# Fitting a helical minibinder to the loops of a DUF192 protein

The surface covered by the binder was made mostly of loops, which presented a tyrosine, a phenylalanine and a leucine among polar and charged side chains, with a short helical stretch at one edge. It belongs to a DUF192 domain-containing protein from an Alphaproteobacteria bacterium, and an 89-residue minibinder lay across it on its first and third helices. Every structure here was computed, and each gain, loss or lack of effect is an estimate from calculation, not a measurement.

Target sequence: MRIFVIVFFLFWGTAQATELTIGDKASFDVEIAKSDEELKKGLMFVKEMPEFSGMLFDFRRFEGQGVAMWMKNTYIPLDMLFLDCDMEIVSVYENAEPLSLTRIESKRDFCYVLEFNGGKARELGLSVGDKAVLRAKK

Starting binder: MSEKKKFQIALLIIIVIAFEAVFEAALEAGKSYEELKELFKGNKKIYRGVIKEAYKQGKLTEEQYKQALEVLEDLIEYLLFQYKKILSQ

In silico complex, binder last:
């Protein structure tokens, strides 16, 4: 199935992408969600995403407030990395089920969540303790 | 994923494509918020029927049917909010 409208929404995302790298294991083009609206919407209604694209949720102003993730209105399976304020992976949640309303939490304190296509964390060998680095694109 | 879950997701993706096409066409044509709202009302009726027929044919569980109707409502609400936001800029 070929979809022009999906490309339209992805163009908005990729125009503001930042590079997030995890050692020599991974490089993601990420859109950063910071506002309440962006954090609430996340990747809802996204029909597909480029293989190494993702969204970095910046929850620093909510530290200590019990933020949970879910797959409400989310059509594609996602992996989720919970990152502390130093951008170190503290928890990995693999293959979150599309449309699930199950609340996904981390027992470890975190400042960010990185969401990307389901299965990539295992494929790339990402694990607790790996450290991410953000780099603004030119 | 079960076959019914794969079907449900595929159906919801088709619905997103349909509503995004109406949204884009309305924006290009300079339609008012109320005009888009009427177009979405007509399309909602159509796709509620498509979802109900899929359920009648055994392609969705009752839970998946109810969920698909809720996702359709949420999609419409989101797109109408986005359209109003664009028009206010």
């Amino acid at each position: 199935m070929r979809i022009f409208v999906i490309v339209f929404f992805l163009f908005w995302g990729t125009a503001q992408a930042t590079e997030l790298t995890i050692g020599d294991k991974a490089s993601f083009d990420v859109e950063i969600a910071k506002s309440d609206e962006e954090l609430k919407k996340g990747l809802m209604f996204v029909k597909e995403m480029p293989e190494f694209s993702g969204m970095l949720f910046d929850f620093r102003r909510f530290e200590g407030q019990g933020v949970a993730m879910w797959m409400k209105n989310t059509y594609i399976p996602l992996d989720m990395l919970f990152l502390d304020c130093d951008m170190e992976i503290v928890s990995v949640y693999e293959n979150a089920e599309p449309l699930s309303l199950t609340r996904i939490e981390s027992k470890r304190d975190f400042c960010y969540v990185l969401e990307f296509n389901g299965g990539k964390a295992r494929e790339l060998g990402l694990s607790v303790g790996d450290k991410a680095v953000l780099r603004a694109k030119k | 994923m079960s076959e019914k879950k794969k079907f449900q997701i595929a159906l919801l993706i088709i619905i997103v494509i349909a509503f995004e096409a109406v949204f884009e066409a309305a924006l290009e044509a300079g339609k008012s918020y109320e005009e888009l709202k009427e177009l979405f009302k007509g399309n909602k009726k159509i796709y509620r029927g498509v979802i109900k027929e899929a359920y009648k044919q055994g392609k969705l569980t009752e839970e998946q049917y109810k969920q698909a109707l809720e996702v359709l409502e949420d999609l419409i609400e989101y797109l109408l909010f986005q359209y109003k936001k664009i028009l206010s800029q």

From binder helix 1, Ile9 and Leu12 packed on target Tyr75 and Leu99, while Ile13 and Val16 touched Tyr75 and Lys47. Binder Lys5 and Glu20 formed salt bridges with target Glu97 and Lys47, respectively. Helix 3 ran from target Leu99 past Asn73, Phe45 and Lys41 to Glu37.

Each variant was built on, and compared with, the best design so far, called the working design. Mutations always refer to the binder.

## Variant 1: L12A/E24Q

L12A/E24Q was predicted to bind worse. Binder Ala12 still touched target Tyr75 but no longer reached Leu99, and as the binder shifted, its Ile9 and Gln67 also lost their packing on that leucine. Position 24 merely gave up a faint contact with target Val5. New salt bridges to target Lys72 apparently did not make up for the thinner hydrophobic cover.

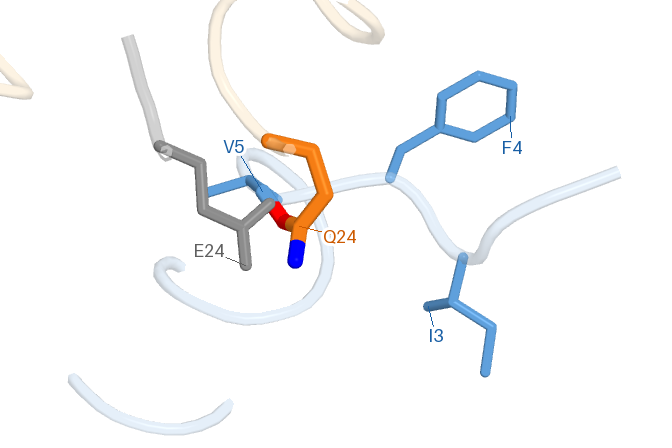
E24Q near target Ile3, Phe4 and Val5, with the old side chain gray, the new one orange and target residues blue. In every panel, a dashed line is a polar contact in that particular model; the text counts only contacts that most of the models share.

## Variant 2: I13D/Q67V

The pair I13D/Q67V was predicted to be severely damaging. No reliable docked arrangement emerged, so only the old contacts offer clues. Binder Ile13 had rested on target Lys47 and Tyr75, where a carboxylate could be costly to bury. Binder Gln67 had hydrogen-bonded to the backbone of target Leu99, which a valine side chain cannot do.

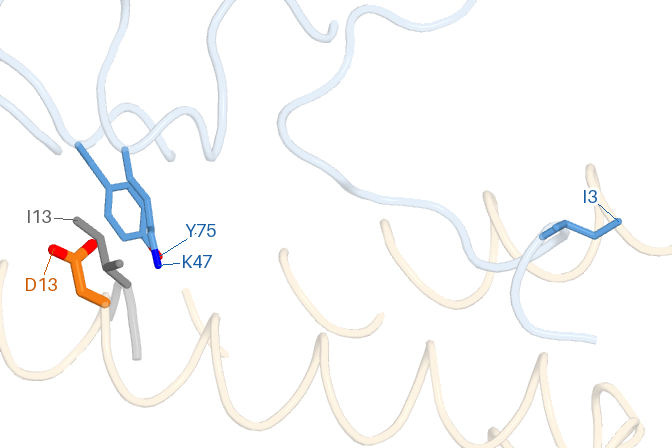
I13D with target Ile3, Lys47 and Tyr75.

## Variant 3: E20D/E24I

With E20D/E24I, predicted binding was much worse. Binder Asp20 kept the salt bridge to target Lys47, and Ile24 picked up Val7 in the target's hydrophobic N-terminal stretch. The binder moved, perhaps to accommodate the shorter acid, but the contacts do not account for so large a loss.

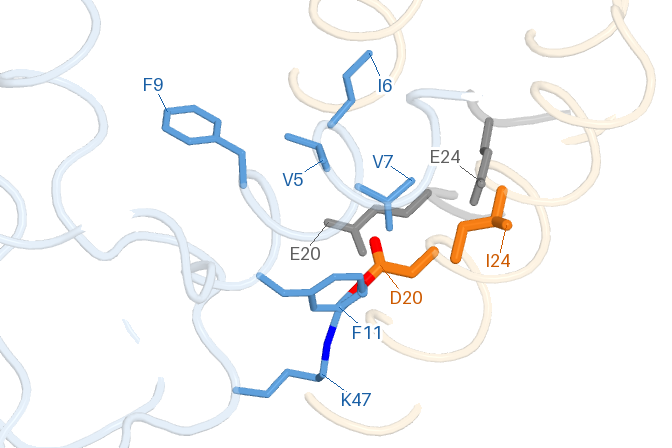
E20D and E24I with target Lys47 and N-terminal residues including Val5, Ile6 and Val7.

## Variant 4: A21E/Q67G/V71Y

A21E/Q67G/V71Y was predicted to do heavy damage. Binder Val71 had touched only target Tyr75, whereas the tyrosine spread over Phe45, Asn73, Tyr75 and Leu99. Yet the binder shifted, and its Ile9, Ile13 and Val16 each lost packing, as though the ring had wedged helix 1 aside. Glycine at 67 also removed the hydrogen bond to the Leu99 backbone and may have loosened helix 3. Position 21 stayed clear of the target.

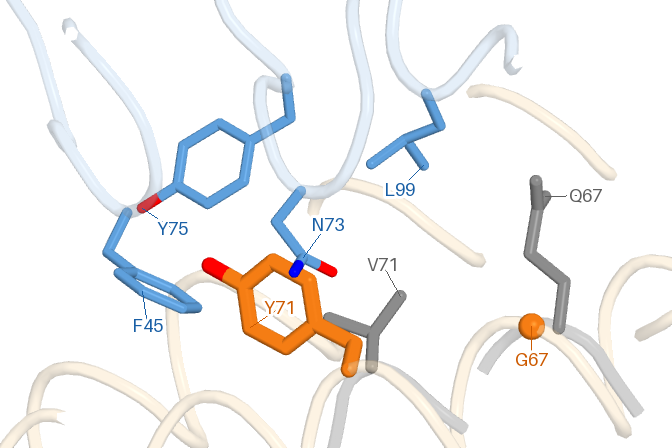
V71Y and Q67G with target Phe45, Asn73, Tyr75 and Leu99.

## Variant 5: L12Q/Q67S

Far worse binding was predicted for L12Q/Q67S. The complex could not be modelled with confidence. Both original side chains had packed on target Leu99, and binder Leu12 on Tyr75 as well. Glutamine would put a polar amide on that greasy patch, while serine was probably too short to reach the backbone as Gln67 had.

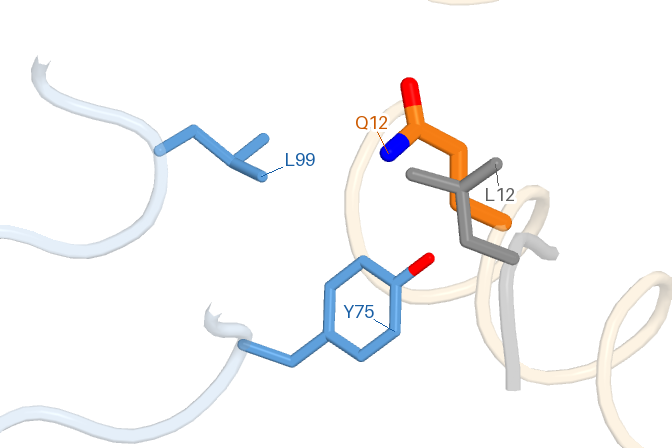
L12Q beside target Tyr75 and Leu99.

## Variant 6: L12N/V16Y/D74A

The triple mutation L12N/V16Y/D74A was predicted to be very damaging. With the binder's placement uncertain, several explanations remained open. Asparagine made position 12 polar, tyrosine added bulk where binder Val16 had fitted against target Lys47 and Tyr75, and alanine could not replace the hydrogen bond from binder Asp74 to target Asn73.

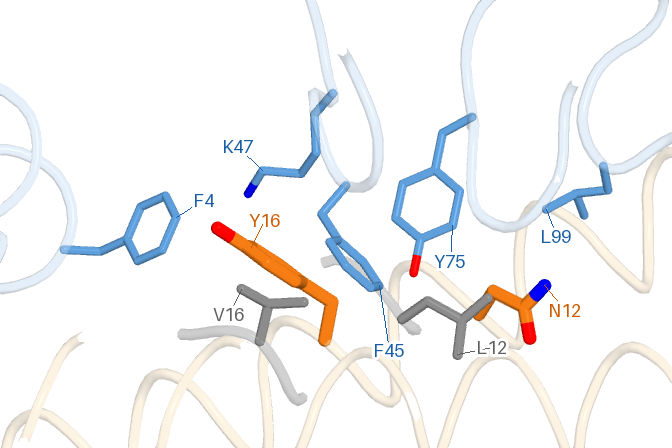
V16Y and L12N with target Phe45, Lys47, Tyr75 and Leu99.

## Variant 7: M1P/I13M/Y78W

M1P/I13M/Y78W was predicted to bind far worse. Binder Met13 still lay on target Lys47 and Tyr75, and Trp78 on Lys41 and Phe45, while Pro1 lost only a glancing contact with Pro98. The binder did shift, its Ile9 trading target Leu99 for Pro98. The new side chains may have fitted less well, but the contacts offered no clear cause.

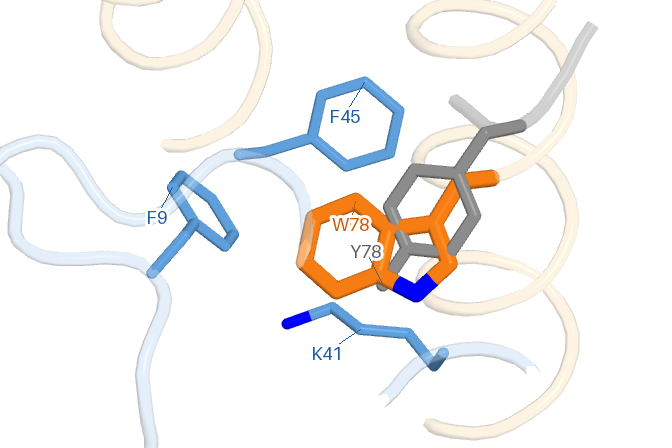
Y78W with target Phe9, Lys41 and Phe45.

## Variant 8: L12F/K85N

For L12F/K85N, the prediction was severe damage. No trustworthy binding mode was found. Phenylalanine kept position 12 hydrophobic, but a rigid ring may not fit where leucine had nestled against target Tyr75 and Leu99. Neutral asparagine also ruled out the salt bridge from binder Lys85 to target Glu37, so either mutation could have been responsible.

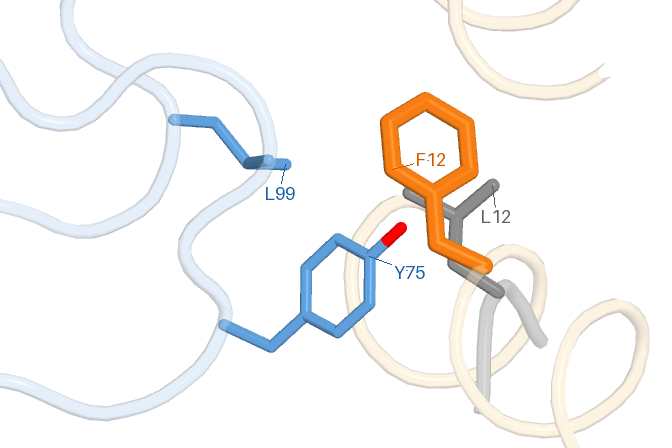
L12F beside target Tyr75 and Leu99.

## Variant 9: L75V/Q82E

L75V/Q82E was predicted to be damaging. Binder Val75 still packed on target Phe45, while Glu82 brought a negative charge close to target Glu37, which the glutamine had only grazed. Binder Tyr78 gained a hydrogen bond to target Lys41. On helix 1, however, Ile9 and Leu12 lost target Tyr75 and Val16 lost Lys47, which may have mattered more than either local change.

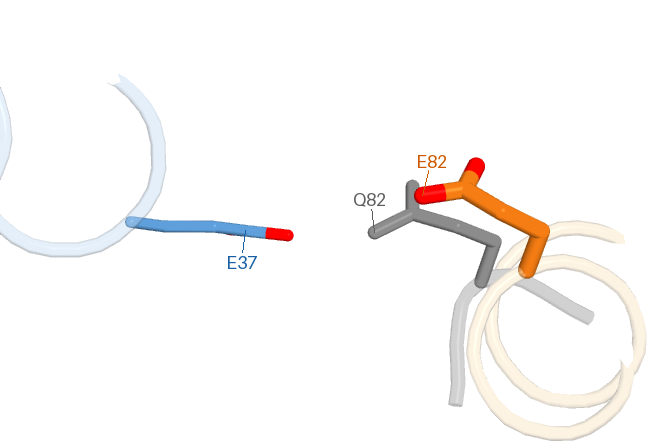
Q82E near target Glu37.

## Variant 10: M1F/L12V

M1F/L12V was predicted to be tolerated, with no clear change. Binder Val12 held both of the leucine's partners, target Tyr75 and Leu99, suggesting that a smaller branched aliphatic group could serve here. Phe1 settled on target Pro77, Glu97 and Pro98. That gain may have offset losses as the binder shifted, including the hydrogen bond from its Gln67 to the Leu99 backbone.

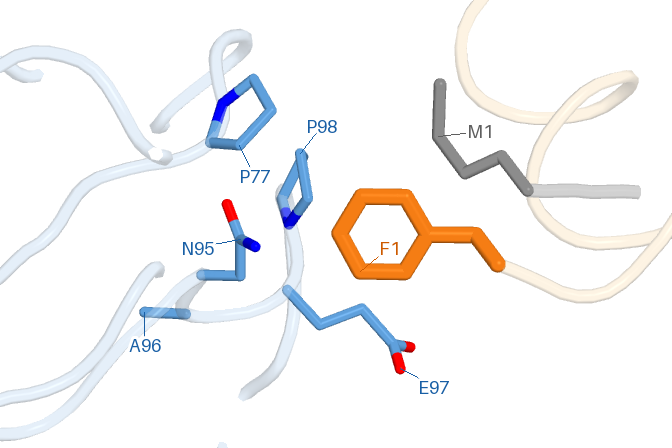
M1F with target Pro77, Glu97 and Pro98.

## Variant 11: E20W/K85Y

Predicted binding became much worse with E20W/K85Y. The binder could not be placed reliably. Its Glu20 had paired with target Lys47 and its Lys85 with target Glu37, and uncharged aromatic rings could preserve neither salt bridge. Their bulk may have added to the trouble.

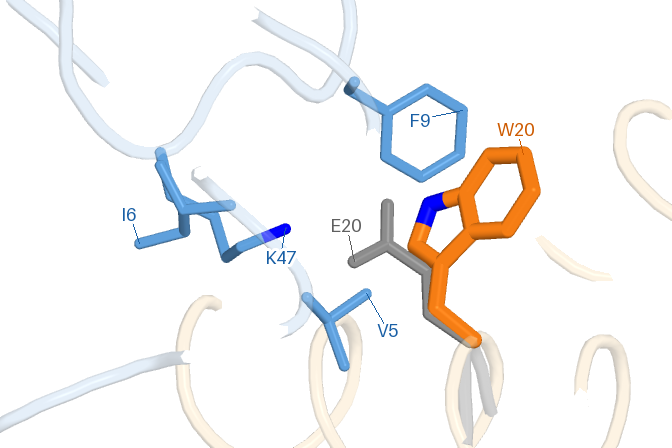
E20W, with the variant laid onto the earlier design's pose, near target Lys47, Val5, Ile6 and Phe9.

## Variant 12: V71T/Q82E

V71T/Q82E was predicted to be advantageous, and it became the working design. Threonine has nearly the shape of valine, and binder Thr71 kept the packing on target Tyr75 while its hydroxyl hydrogen-bonded to Asn73. That chemistry suited a spot between an aromatic ring and an amide. The binder shifted, bringing its Lys5 onto target Leu99 and moving Ile9 from Tyr75 and Leu99 to Pro98.

Binder Glu82 again sat near the like charge of target Glu37. Since Q82E had also been part of the damaging variant 9, threonine was the likelier source of the gain, though it was not tested alone.

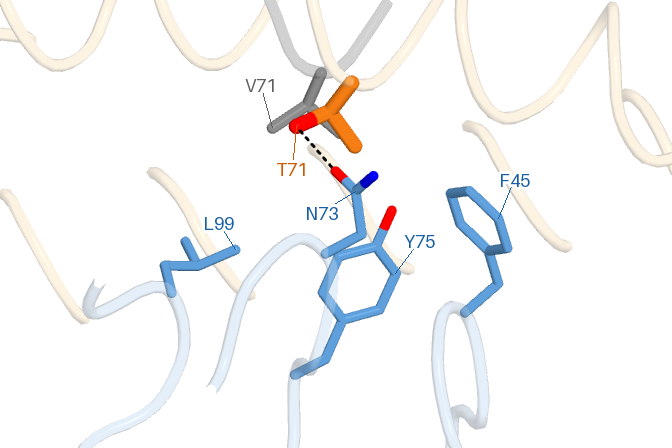
V71T with target Phe45, Asn73, Tyr75 and Leu99.

## Variant 13: K5Q/V16T/F81Y

K5Q/V16T/F81Y was predicted to bind far better, and all three mutations were carried into the working design. Binder Thr16 retained valine's packing on target Lys47 and Tyr75 and added a hydrogen bond to the tyrosine. As at position 71, a hydroxyl found a partner with little change in volume.

Binder Gln5 hydrogen-bonded to and packed on target Glu97, replacing the lysine's salt bridge and its contacts with Pro98 and Leu99. Tyr81 lay on target Glu37 as the phenylalanine had. Elsewhere, binder Thr71 added packing on target Asn73, and Tyr78 lost a hydrogen bond to Lys41. The gain could not be assigned to any single mutation.

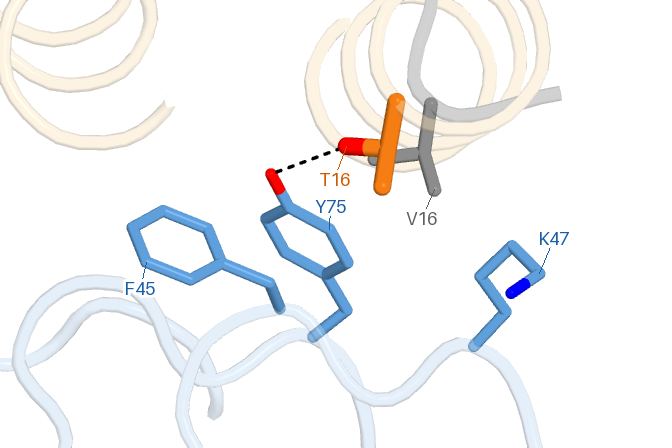
V16T with target Phe45, Lys47 and Tyr75.

## Variant 14: T16Q/D74Y

Worse binding was predicted for T16Q/D74Y. Binder Gln16 still hydrogen-bonded to target Tyr75 and reached the backbone of Phe45, but gave up threonine's packing on Lys47 and Tyr75. Binder Asp74 had by now been making a salt bridge to target Lys72 as well as its hydrogen bond to Asn73, and tyrosine exchanged both for packing on Phe45 and Lys72. Binder Thr71 also came off Tyr75. The larger side chains seemed to cost more than their new contacts returned.

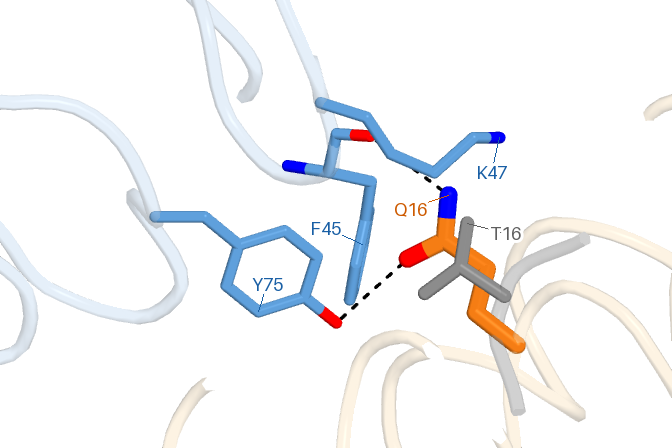
T16Q with target Phe45, Lys47 and Tyr75.

## Variant 15: I14A/E24A

I14A/E24A was predicted to be tolerated, leaving the working design in place. Neither original side chain had a persistent contact with the target, and binder Ala24 only brushed target Val7. Trimming them apparently removed nothing the interface needed.

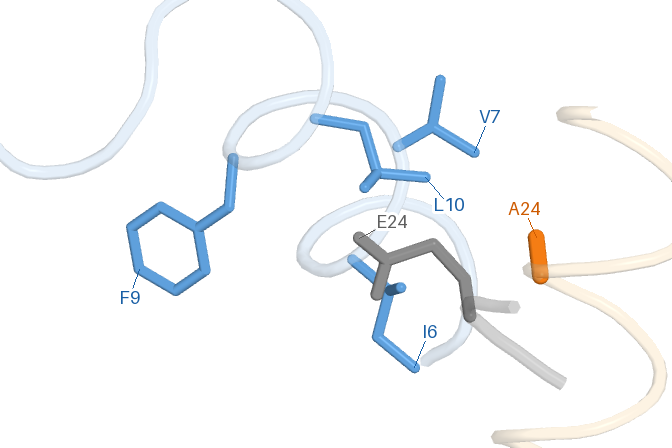
E24A near target Ile6, Val7, Phe9 and Leu10.

## Variant 16: E24K/L75N

Predicted binding was essentially unchanged by E24K/L75N. The charge reversal at binder position 24 lay outside the interface, and binder Asn75 packed on target Phe45 as leucine had. This contact evidently did not require a hydrophobic residue. Asparagine branches at the same carbon as leucine, unlike the valine of variant 9, so shape may have counted for more.

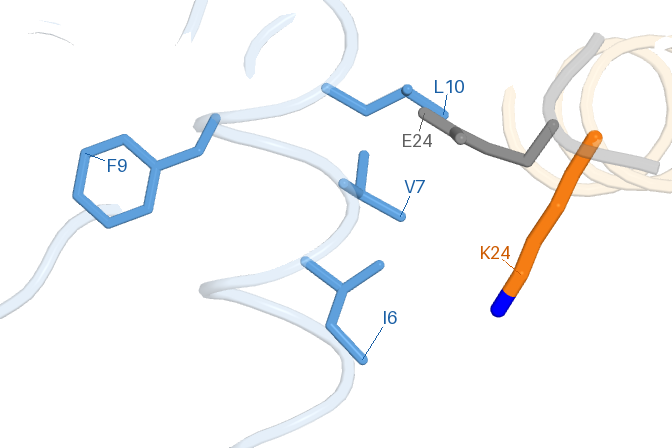
E24K near target Ile6, Val7, Phe9 and Leu10.

## Variant 17: I9V/Y78H

The combination I9V/Y78H was predicted to be tolerated, without a gain. Binder Val9 packed on target Tyr75 and Leu99 in place of Pro98, which binder Met1 now touched. His78 preserved the packing on target Lys41 and Phe45 and hydrogen-bonded to the lysine. A single ring seemed sufficient there, whereas the larger tryptophan had belonged to a very damaging variant.

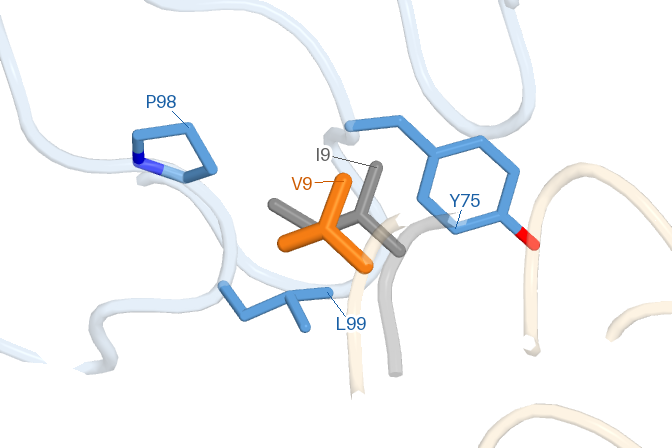
I9V with target Tyr75, Pro98 and Leu99.

## Variant 18: I13K/E20A/E24S

I13K/E20A/E24S was predicted to bind worse. Binder Lys13 still packed on target Lys47 and Tyr75 and added a hydrogen bond to the Lys47 backbone. Ala20, however, lost the salt bridge to that lysine and touched target Val7 instead, while Ser24 only skimmed Ile3 and Ile6. Target Lys47 thus lost its countercharge and gained a positive neighbor, a plausible reason for the decline.

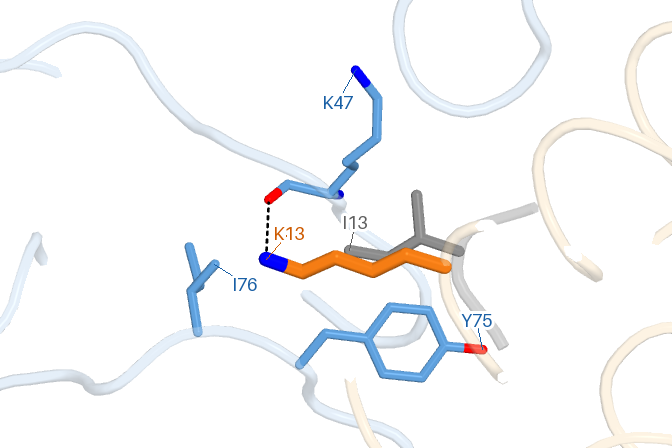
I13K with target Lys47, Tyr75 and Ile76.

## Variant 19: I9L/E28R

I9L/E28R was predicted to be tolerated, binding about as well as the working design. In a shifted arrangement, binder Leu9 extended the isoleucine's contact with target Pro98 to Tyr75 and Leu99. Binder Arg28 reached target Phe4, and Tyr78 regained its hydrogen bond to Lys41. The added contacts brought no clear benefit, and the mutations were not kept.

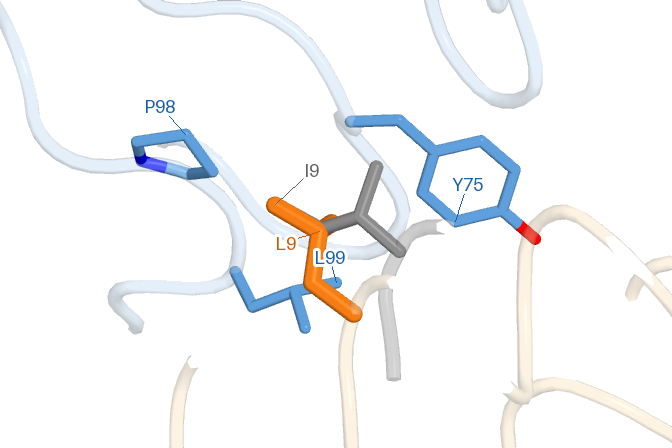
I9L with target Tyr75, Pro98 and Leu99.

## The resulting design

The best design was variant 13, which carried K5Q/V16T/V71T/F81Y/Q82E relative to the start. It was predicted to bind far better than the starting design, with a confidently modelled interface.

Final binder: MSEKQKFQIALLIIITIAFEAVFEAALEAGKSYEELKELFKGNKKIYRGVIKEAYKQGKLTEEQYKQALETLEDLIEYLLYEYKKILSQ

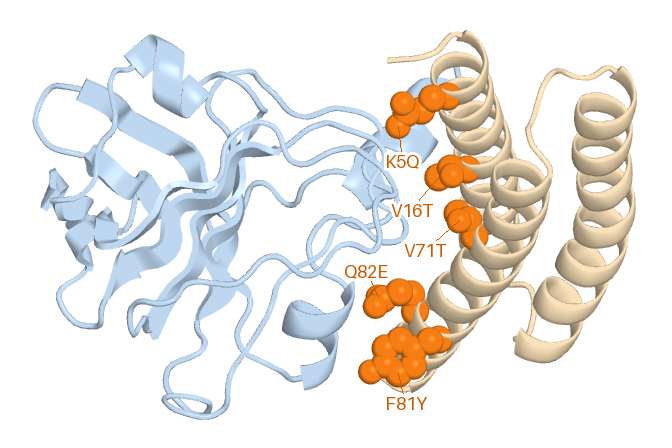
The whole final complex, with the target pale blue, the binder pale orange and side chains that differ from the start as orange spheres.

## What this target wants from a binder

The predictions favored compact side chains around target Tyr75, Pro98 and Leu99, although mutations always came in groups, so each preference is an inference. Binder position 12 suited leucine or valine, and position 9 accepted isoleucine, valine or leucine. Isoleucine was best left at 13. Threonines at 16 and 71 combined packing on Tyr75 with hydrogen bonds to Tyr75 and Asn73, respectively.

Around this center, the favored binder had Glu20 paired with target Lys47, Glu70 and Asp74 with Lys72, Gln67 on the Leu99 backbone and Gln5 on Glu97. Leucine or asparagine at 75 and tyrosine or histidine at 78 covered target Phe45, and Tyr81 rested on Glu37.

The predictions argued against polar or aromatic residues at 12, bulk at 16 and 71, and replacing Glu20, Gln67, Asp74 or Lys85, though Lys85 made no persistent contact in the final model. Extra contacts with the target's hydrophobic N-terminus brought no evident reward. The favored designs instead kept the close fit on Tyr75 and added hydrogen bonds around it without adding bulk.